Tuning an antibody Fv against a Bacillaceae HMA domain

The starting design is an antibody Fv, with a heavy chain (HC) and a light chain (LC), that sits across the loops and helices of an HMA domain-containing protein from Bacillaceae.

Target: METGVFFVKNMSNQQDADKVLNTLLDVWGIGRAEVHLENHQAVFTYDKRMASYQDFQYALIDRGYHAEPVEK

Starting design: VH: QVQLVQSGAEVKKPGSSVKVSCKASGGTLLLPIFHWVRQAPGQGLEYLGYIFLGSGRKNYNEKFKGRVTITADKSTSTAYMELSSLRSEDTAVYYCARGTVLHSQPGFDYWGQGTMVTVSS VL: DVVMTQSPLSLPVTLGQPASISCRSSQSLLFLYSPNRFYWFQQRPGQSPRRLIYKVSNLSSGVPDRFSGSGSGTDFTLKISRVEAEDVGVYYCMQAFSYQITFGQGTKLEIK

Predicted complex (target, then binder):
């Protein structure tokens, strides 16, 4: 399992947080997901054999959310 | 409204290859995933594989032993499925499908019209 | 490979009566990456398949509420509370819990 973290600048309320969470949970290869509204972050695990981190990013963009990878 | 339009019917000889296209229109340019499914005459549905349009990540049904190749052109929102070393049992309607941006992805809620591929000598 | 087995394969039903279709997986679907990636499709004669149900029990848009889905683990069920003439067709279950996506054999629903 790999870990991904997005900064979601336009996630502004709990309804946005729920939509972001549900979107991540809909991508094949998803493990666990958490959404932290207070710092605009979504943290998730995934199986890189099934999907790439970009597939989760594109899913969020398709739902209208600006997801940026968080570099380490 | 999302539409998936597939390429036209094909008649092929055994041992040749076929490449079927599936163009998505009427939705956002950011398409998540295309699935390929086939159905031999009078038979059930058989899954072939998928591709994520954005990343190019793909997986195939192992039954096809490397005979299937799935690709995508992100700029035209088009997916392609190529099946090589054709046999008569590959005669089928080939479908593409995808999910919608408004709901669960990859969801199989939009299907192409199907492409009949006939393999005969 | 995960094998999906439907029962019955042929289902003649009197109009207005209930119908039930069973789908069983060859291994439990509880331990895969995302829960409940289980689908039901309807294919009317001469048409492309149509998604009826996703995530085991969620109705797709435009699907009447006389359809319902349930199940977990290895056993899944599609129910139609009162069969109508437009329900004629073949019904397929499908699992997508991993990259090995598989369909059941199909159940042909007919009006007697």
């Amino acid at each position: 399992m790999e870990t991904g973290v997005f900064f979601v600048k336009n996630m502004s309320n709990q309804q946005d947080a729920d939509k972001v969470l549900n979107t991540l949970l809909d991508v094949w290869g998803i493990g666990r997901a958490e959404v932290h509204l207070e710092n605009h972050q979504a943290v998730f695990t995934y199986d890189k054999r099934m999907a790439s981190y970009q597939d989760f990013q594109y899913a969020l963009i398709d739902r209208g959310y600006h997801a940026e990878p968080v570099e380490k | 409204q999302v539409q998936l339009v597939q390429s036209g019917a094909e008649v092929k000889k055994p041992g040749s290859s076929v490449k079927v296209s599936c163009k998505a229109s009427g939705g956002t340019l950011l398409l998540p995933i295309f699935h390929w499914v086939r159905q031999a005459p009078g038979q059930g549905l058989e899954y072939l594989g998928y591709i994520f349009l954005g990343s190019g990540r793909k997986n195939y049904n192992e039954k096809f032993k490397g005979r299937v190749t799935i690709t995508a052109d992100k700029s035209t929102s088009t997916a392609y499925m190529e099946l090589s070393s054709l046999r008569s049992e590959d005669t089928a309607v080939y479908y593409c499908a995808r999910g919608t941006v408004l709901h669960s992805q990859p969801g199989f809620d939009y299907w192409g019209q199907g492409t009949m591929v006939t393999v005969s000598s | 490979d995960v094998v999906m087995t439907q029962s019955p394969l042929s289902l003649p039903v009197t109009l207005g009566q209930p119908a039930s279709i069973s789908c069983r997986s060859s291994q439990s679907l509880l331990f895969l990456y995302s829960p409940n990636r289980f689908y039901w499709f309807q294919q009317r004669p001469g048409q492309s398949p149509r998604r009826l149900i996703y995530k085991v029990s969620n109705l797709s848009s435009g699907v009447p509420d006389r359809f319902s889905g349930s199940g977990s683990g290895t056993d899944f069920t599609l129910k139609i509370s009162r069969v109508e003439a437009e329900d004629v067709g073949v019904y397929y279950c499908m699992q997508a819990f991993s990259y090995q996506i598989t369909f059941g054999q199909g159940t042909k629903l007919e009006i007697k």

All structures and effects here come from comparing computer predictions, not from measurement. Numbering is sequential along each chain, and residues without an HC or LC label are the target's.

Side chains from both chains surround the target's loop residue W28. HC CDR2 lies along R49 to D55, HC L30 rests against D62, and HC S104 and LC K55 meet D26.

Problem: Following HC V101I, LC Y33N and LC S34A, how does predicted binding compare with the start?

Solution: It improves, and this variant becomes the parent, the base for further changes. Where valine had no steady contact, HC I101 packs against D55 and makes a backbone hydrogen bond with W28. LC N33 trades packing on M1 for a hydrogen bond to G31's backbone, while LC A34 loses only a faint touch on I30. Either new bond may help.

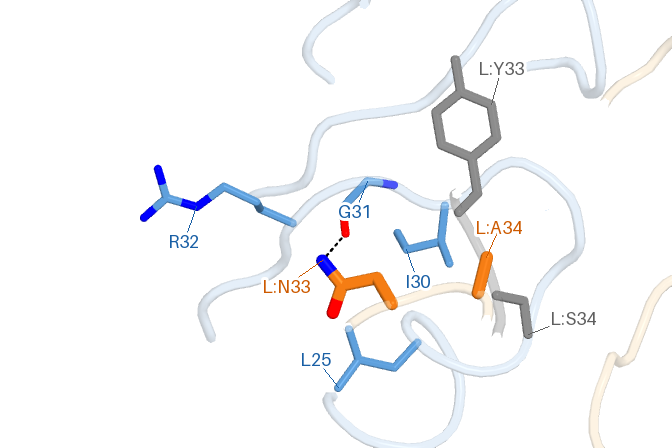
LC Y33N and LC S34A near I30 and G31, with old side chains gray, new ones orange and target residues blue. Dashes in these pictures mark polar contacts in a single prediction; the text counts only contacts that most of the models share.

Problem: True or false: HC S55K with LC Y99L is predicted to cost binding.

Solution: True, so the parent stays. HC S55's hydrogen bond to D55 disappears, and the longer lysine only grazes Q54. LC L99 packs against W28 and M50 instead of R49 and M50. The pose also shifts, making blame hard to assign.

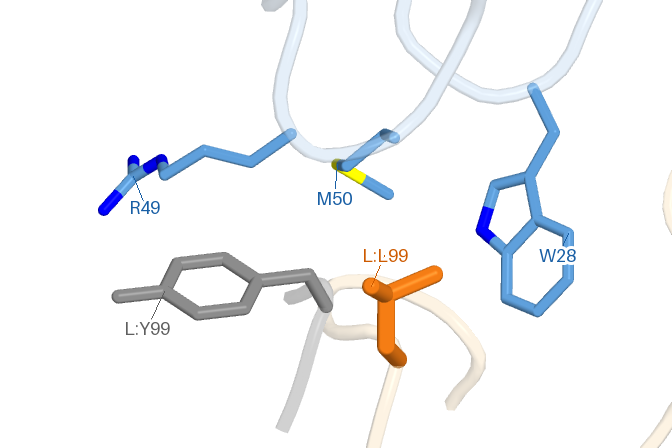
LC Y99L beside W28, R49 and M50.

Problem: Are LC R37I and LC F97V expected to increase affinity?

Solution: No, a decrease is expected. Isoleucine loses LC R37's packing against W28, while LC position 97 just brushes M50 either way. The arginine's reach is probably missed.

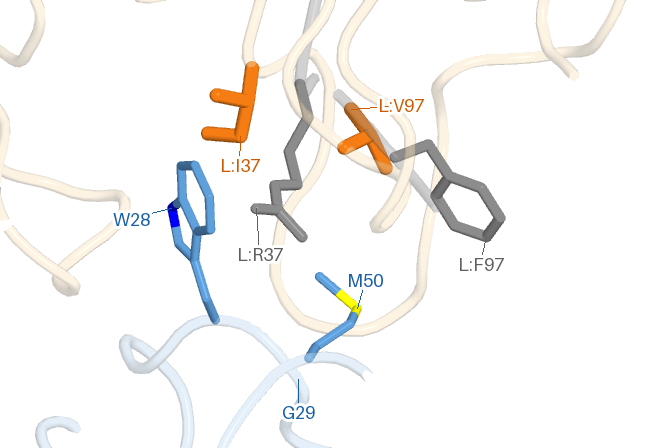
LC R37I and LC F97V near W28, G29 and M50.

Problem: With HC R57T and LC R37L, how does modelled binding compare with the parent's?

Solution: It is comparable, and neither change is kept. HC T57 exchanges hydrogen bonds to the K48 and R49 backbone for bonds to S52 and D55, while LC L37 nearly lets go of W28. Gains and losses may cancel.

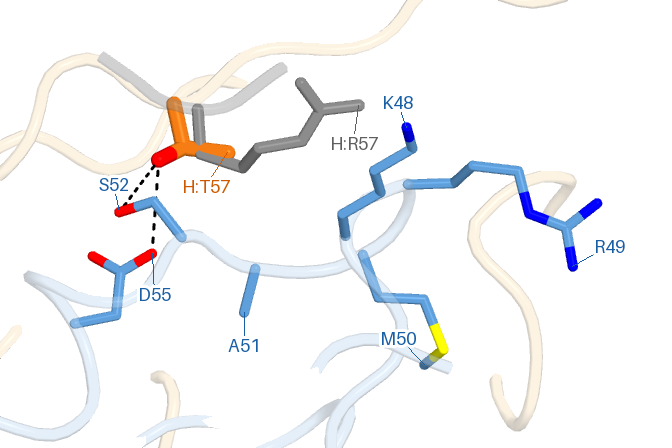
HC R57T among K48, R49, S52 and D55.

Problem: True or false: HC Y50R with HC L102V would reduce predicted binding.

Solution: True, by a lot. HC Y50 packs against W28 and hydrogen bonds to M50's backbone, and arginine does neither. HC V102 still packs against D26, so the missing tyrosine is the likelier cause.

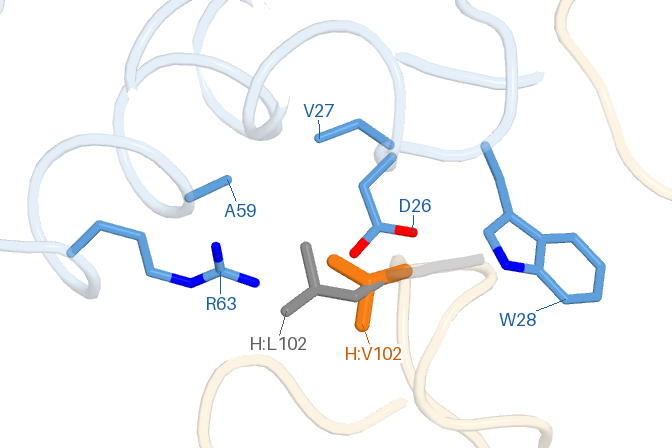
HC L102V near D26, V27 and W28.

Problem: Should we expect higher affinity from HC L30F, HC L31E and HC Y50F?

Solution: No, lower affinity is expected. HC F30 moves from D62 to Y58 and A59. HC E31 gives up leucine's helix packing and puts a negative charge near D55, probably repelling it. HC F50 keeps W28 but lacks the hydroxyl that bonded to M50.

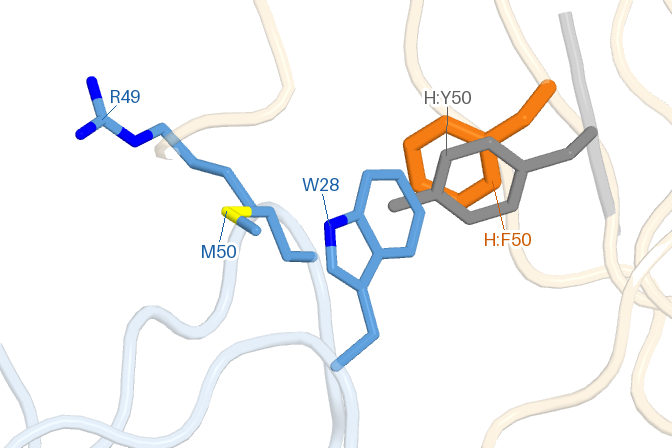
HC Y50F beside W28, R49 and M50.

Problem: After HC L102Y and LC Y99M, how does computed binding compare?

Solution: It is about level, so the parent stays. HC Y102 extends beyond D26 to V27, A59 and R63 and hydrogen bonds to D62. LC M99 leaves R49 and M50 for W28, while HC I33 and HC H35 lose W28, perhaps offsetting those gains.

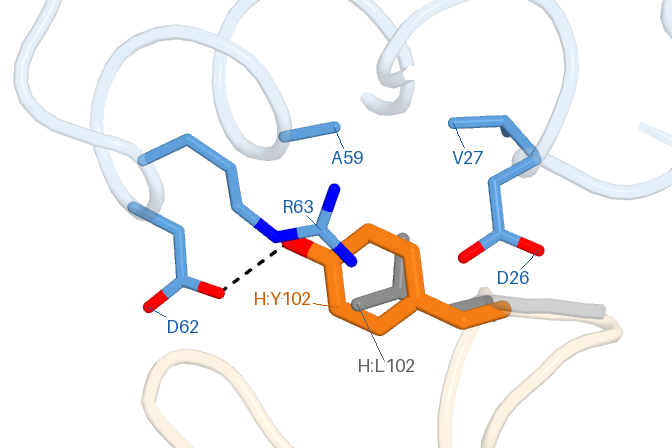
HC L102Y among D26, V27, A59, D62 and R63.

Problem: True or false: HC F52R with HC H103Q is expected to cost binding.

Solution: True. HC R52 gains a salt bridge to D55 but gives up the ring's packing on W28 and A51. HC Q103 keeps D26 and adds contacts with L25, V27 and W28. The lost packing, along with lost hydrogen bonds to M50 and G31, apparently matters more.

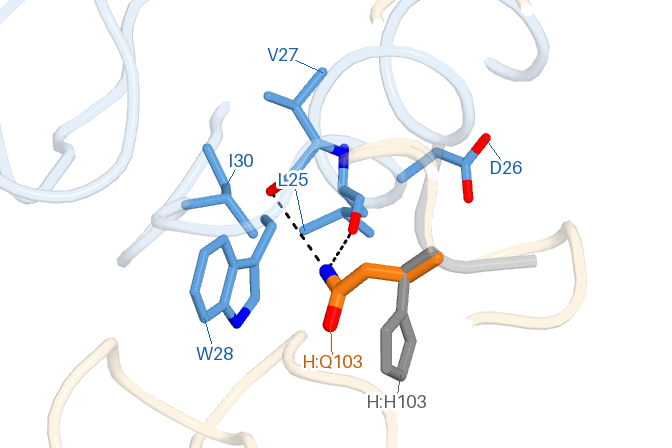
HC H103Q beside L25, D26, V27 and W28.

Problem: Are LC R37Q and LC Y99H predicted to raise affinity?

Solution: No, they are predicted to lower it. LC Q37 loses W28, and LC H99 keeps R49 but loses M50. Both smaller side chains seem to leave the target's loops less well covered.

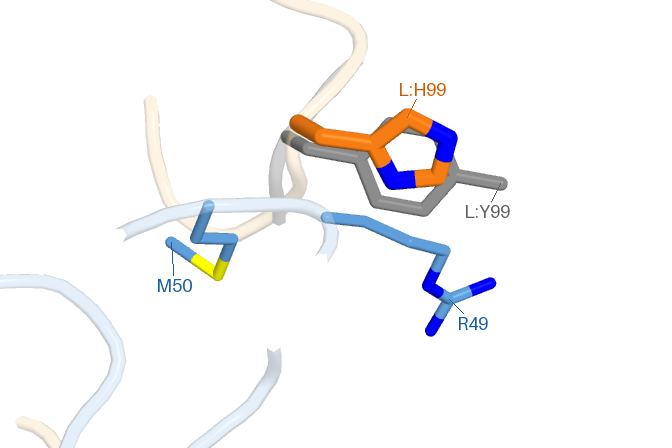
LC Y99H beside R49 and M50.

Problem: Following HC L30R and HC F52L, how does predicted binding compare?

Solution: It is better, and this variant is the new parent. HC R30 keeps leucine's packing against D62 and adds a salt bridge, a natural match for an acidic helix surface. HC L52 keeps only A51 of the ring's three partners, but HC Y50 gains a hydrogen bond to W28. Either change could contribute.

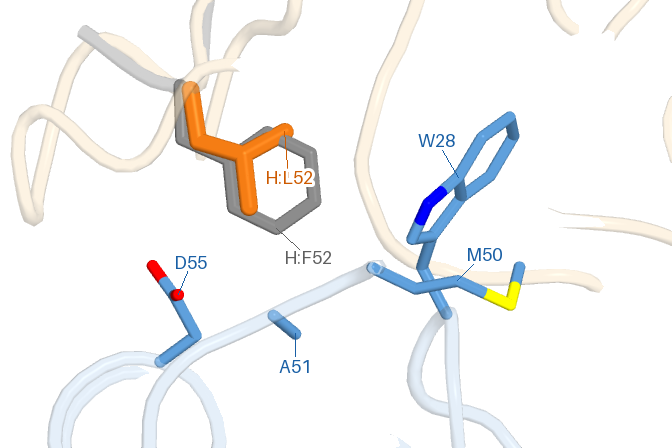
HC F52L near W28, A51 and D55.

Problem: True or false: HC R30N with HC I101W would weaken modelled binding.

Solution: True, and greatly. HC N30 replaces the D62 salt bridge with a hydrogen bond. HC W101 reaches V27, A59 and R63 but loses the backbone bond with W28, suggesting that its bulk displaces the loop.

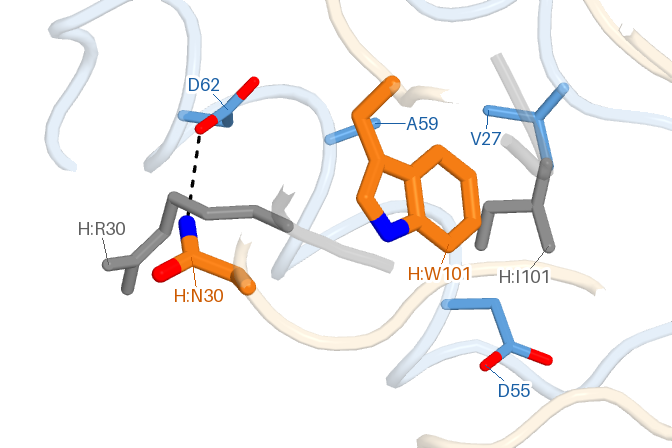
HC I101W and HC R30N near V27, D55, A59 and D62.

Problem: Are HC R30L, LC R37L and LC Y99A expected to increase affinity?

Solution: No, a large decrease is expected. HC L30 still packs against D62 but cannot form the salt bridge. LC L37 only skims W28, and LC A99 hardly reaches R49 and M50, so three contact points loosen together.

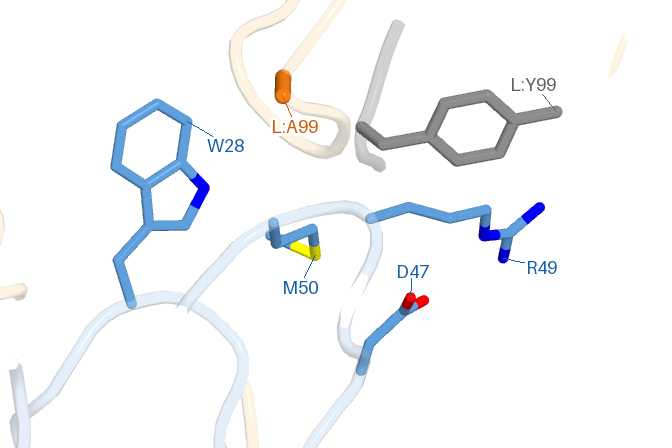
LC Y99A near W28, R49 and M50.

Problem: With HC R30V, HC S55Y and HC S104K, how does computed binding compare?

Solution: It is much worse. HC V30 loses the D62 salt bridge. HC Y55 trades hydrogen bonds with S52 and D55 for packing on Q54 and Y58, and HC K104 loses serine's side-chain bond to D26. Small hydroxyl groups seem to suit these aspartates.

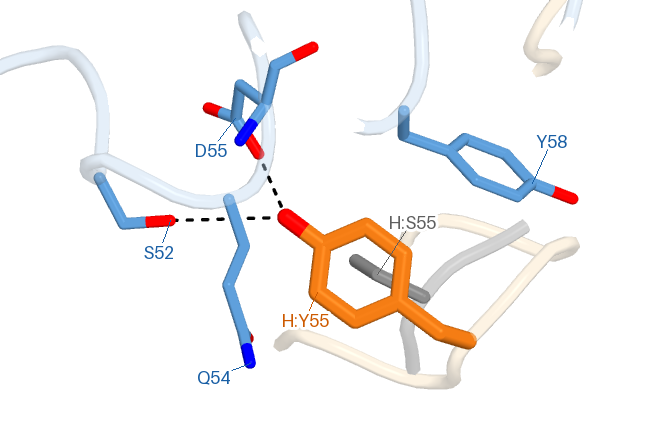
HC S55Y among S52, Q54, D55 and Y58.

Problem: True or false: HC R57T with HC H103L is predicted to cost binding.

Solution: False. Predicted binding improves, and both changes join the parent. HC T57 keeps A51 and hydrogen bonds to S52 instead of K48's backbone. HC L103 preserves the backbone bonds with D26 and extends its nonpolar packing to W28. HC R57T also appeared in a level variant, which hints at a role for the leucine without isolating it.

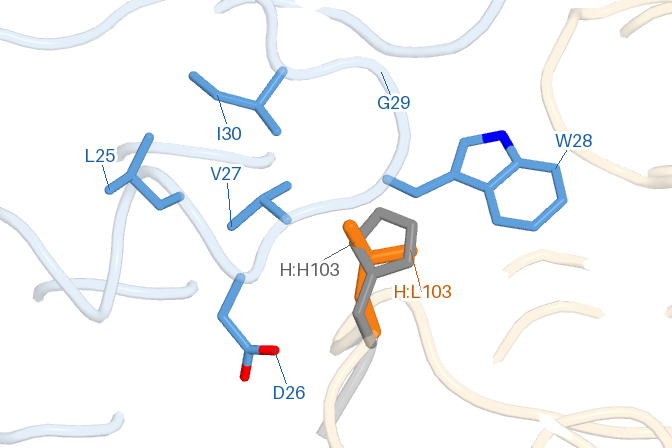
HC H103L beside D26, V27 and W28.

Problem: Should we expect higher affinity from HC L52R, LC A96L and LC Y99A?

Solution: No, a steep drop is expected. HC R52 gains a D55 salt bridge and bonds to the W28 and M50 backbone, but leaves A51. LC L96 keeps W28 and adds a backbone hydrogen bond, while LC A99 loses tyrosine's hydrogen bond to R49. The new polar contacts apparently cannot repay the losses.

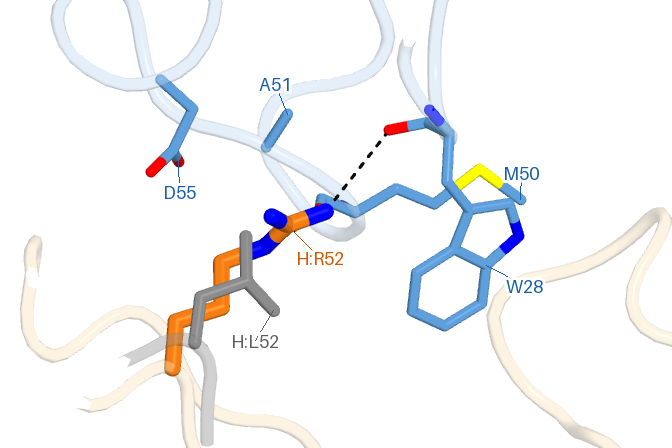
HC L52R among W28, M50, A51 and D55.

Problem: Following just HC L52R and LC Y99A, how does predicted binding compare with the parent's?

Solution: It is far worse, so a large loss does not require LC A96L. HC R52 again swaps A51 packing for the D55 salt bridge, and LC A99 again loses the R49 hydrogen bond. Their separate costs remain unknown.

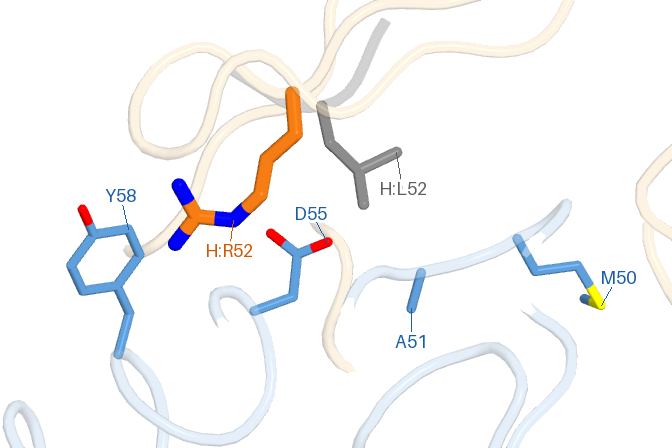
HC L52R near M50, A51, D55 and Y58.

Problem: True or false: HC L52V, HC S104G and LC R37Y would reduce modelled binding.

Solution: True, sharply. The shorter HC V52 loses A51 and scarcely reaches D55, and HC G104 has no hydroxyl to offer D26. LC Y37 packs against W28 where arginine only brushed G29 and M50, but that seems too little to compensate.

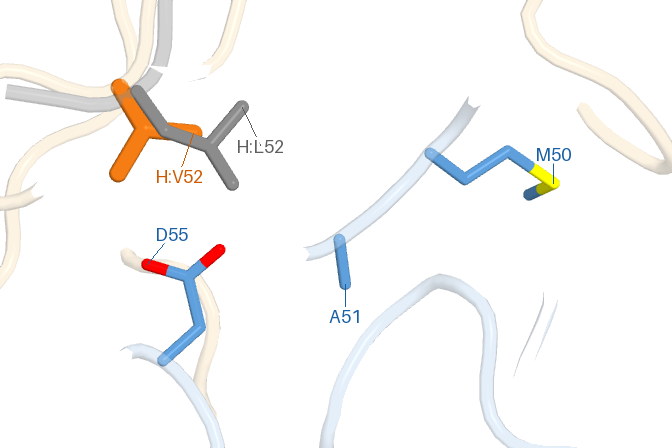
HC L52V beside M50, A51 and D55.

The best design carries HC L30R, HC F52L, HC R57T, HC V101I, HC H103L, LC Y33N and LC S34A. It is predicted to bind far better than the start, with a confidently modelled interface.

Final design: VH: QVQLVQSGAEVKKPGSSVKVSCKASGGTLRLPIFHWVRQAPGQGLEYLGYILLGSGTKNYNEKFKGRVTITADKSTSTAYMELSSLRSEDTAVYYCARGTILLSQPGFDYWGQGTMVTVSS VL: DVVMTQSPLSLPVTLGQPASISCRSSQSLLFLNAPNRFYWFQQRPGQSPRRLIYKVSNLSSGVPDRFSGSGSGTDFTLKISRVEAEDVGVYYCMQAFSYQITFGQGTKLEIK

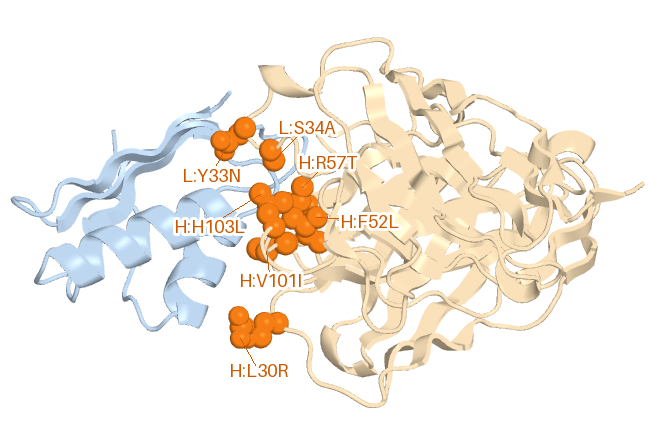
The final complex, with the target pale blue, the binder pale orange and the changed side chains as orange spheres.

The predictions favor a binder that surrounds W28 with mostly nonpolar side chains: HC I33, HC L103, LC A96, LC I101 and HC Y50, whose hydroxyl also supplies hydrogen bonds. HC I101 and HC L103 pair their backbones with the target's at W28 and D26, while LC N33 bonds to G31 and LC Y99 to R49.

Around the acidic residues, they favor arginine at HC 30 facing D62, leucines at HC 31 and HC 52, and small hydroxyl side chains at HC 55, HC 57 and HC 104 for D55, S52 and D26.

Because changes came in groups, the warnings are inferences. The predictions lean against arginine at HC 50 or HC 52, an acid at HC 31, long or bulky side chains at HC 55, tryptophan at HC 101 and alanine at LC 99. Positive charge appears to suit this acidic surface best where it also preserves the existing packing and hydrogen bonds.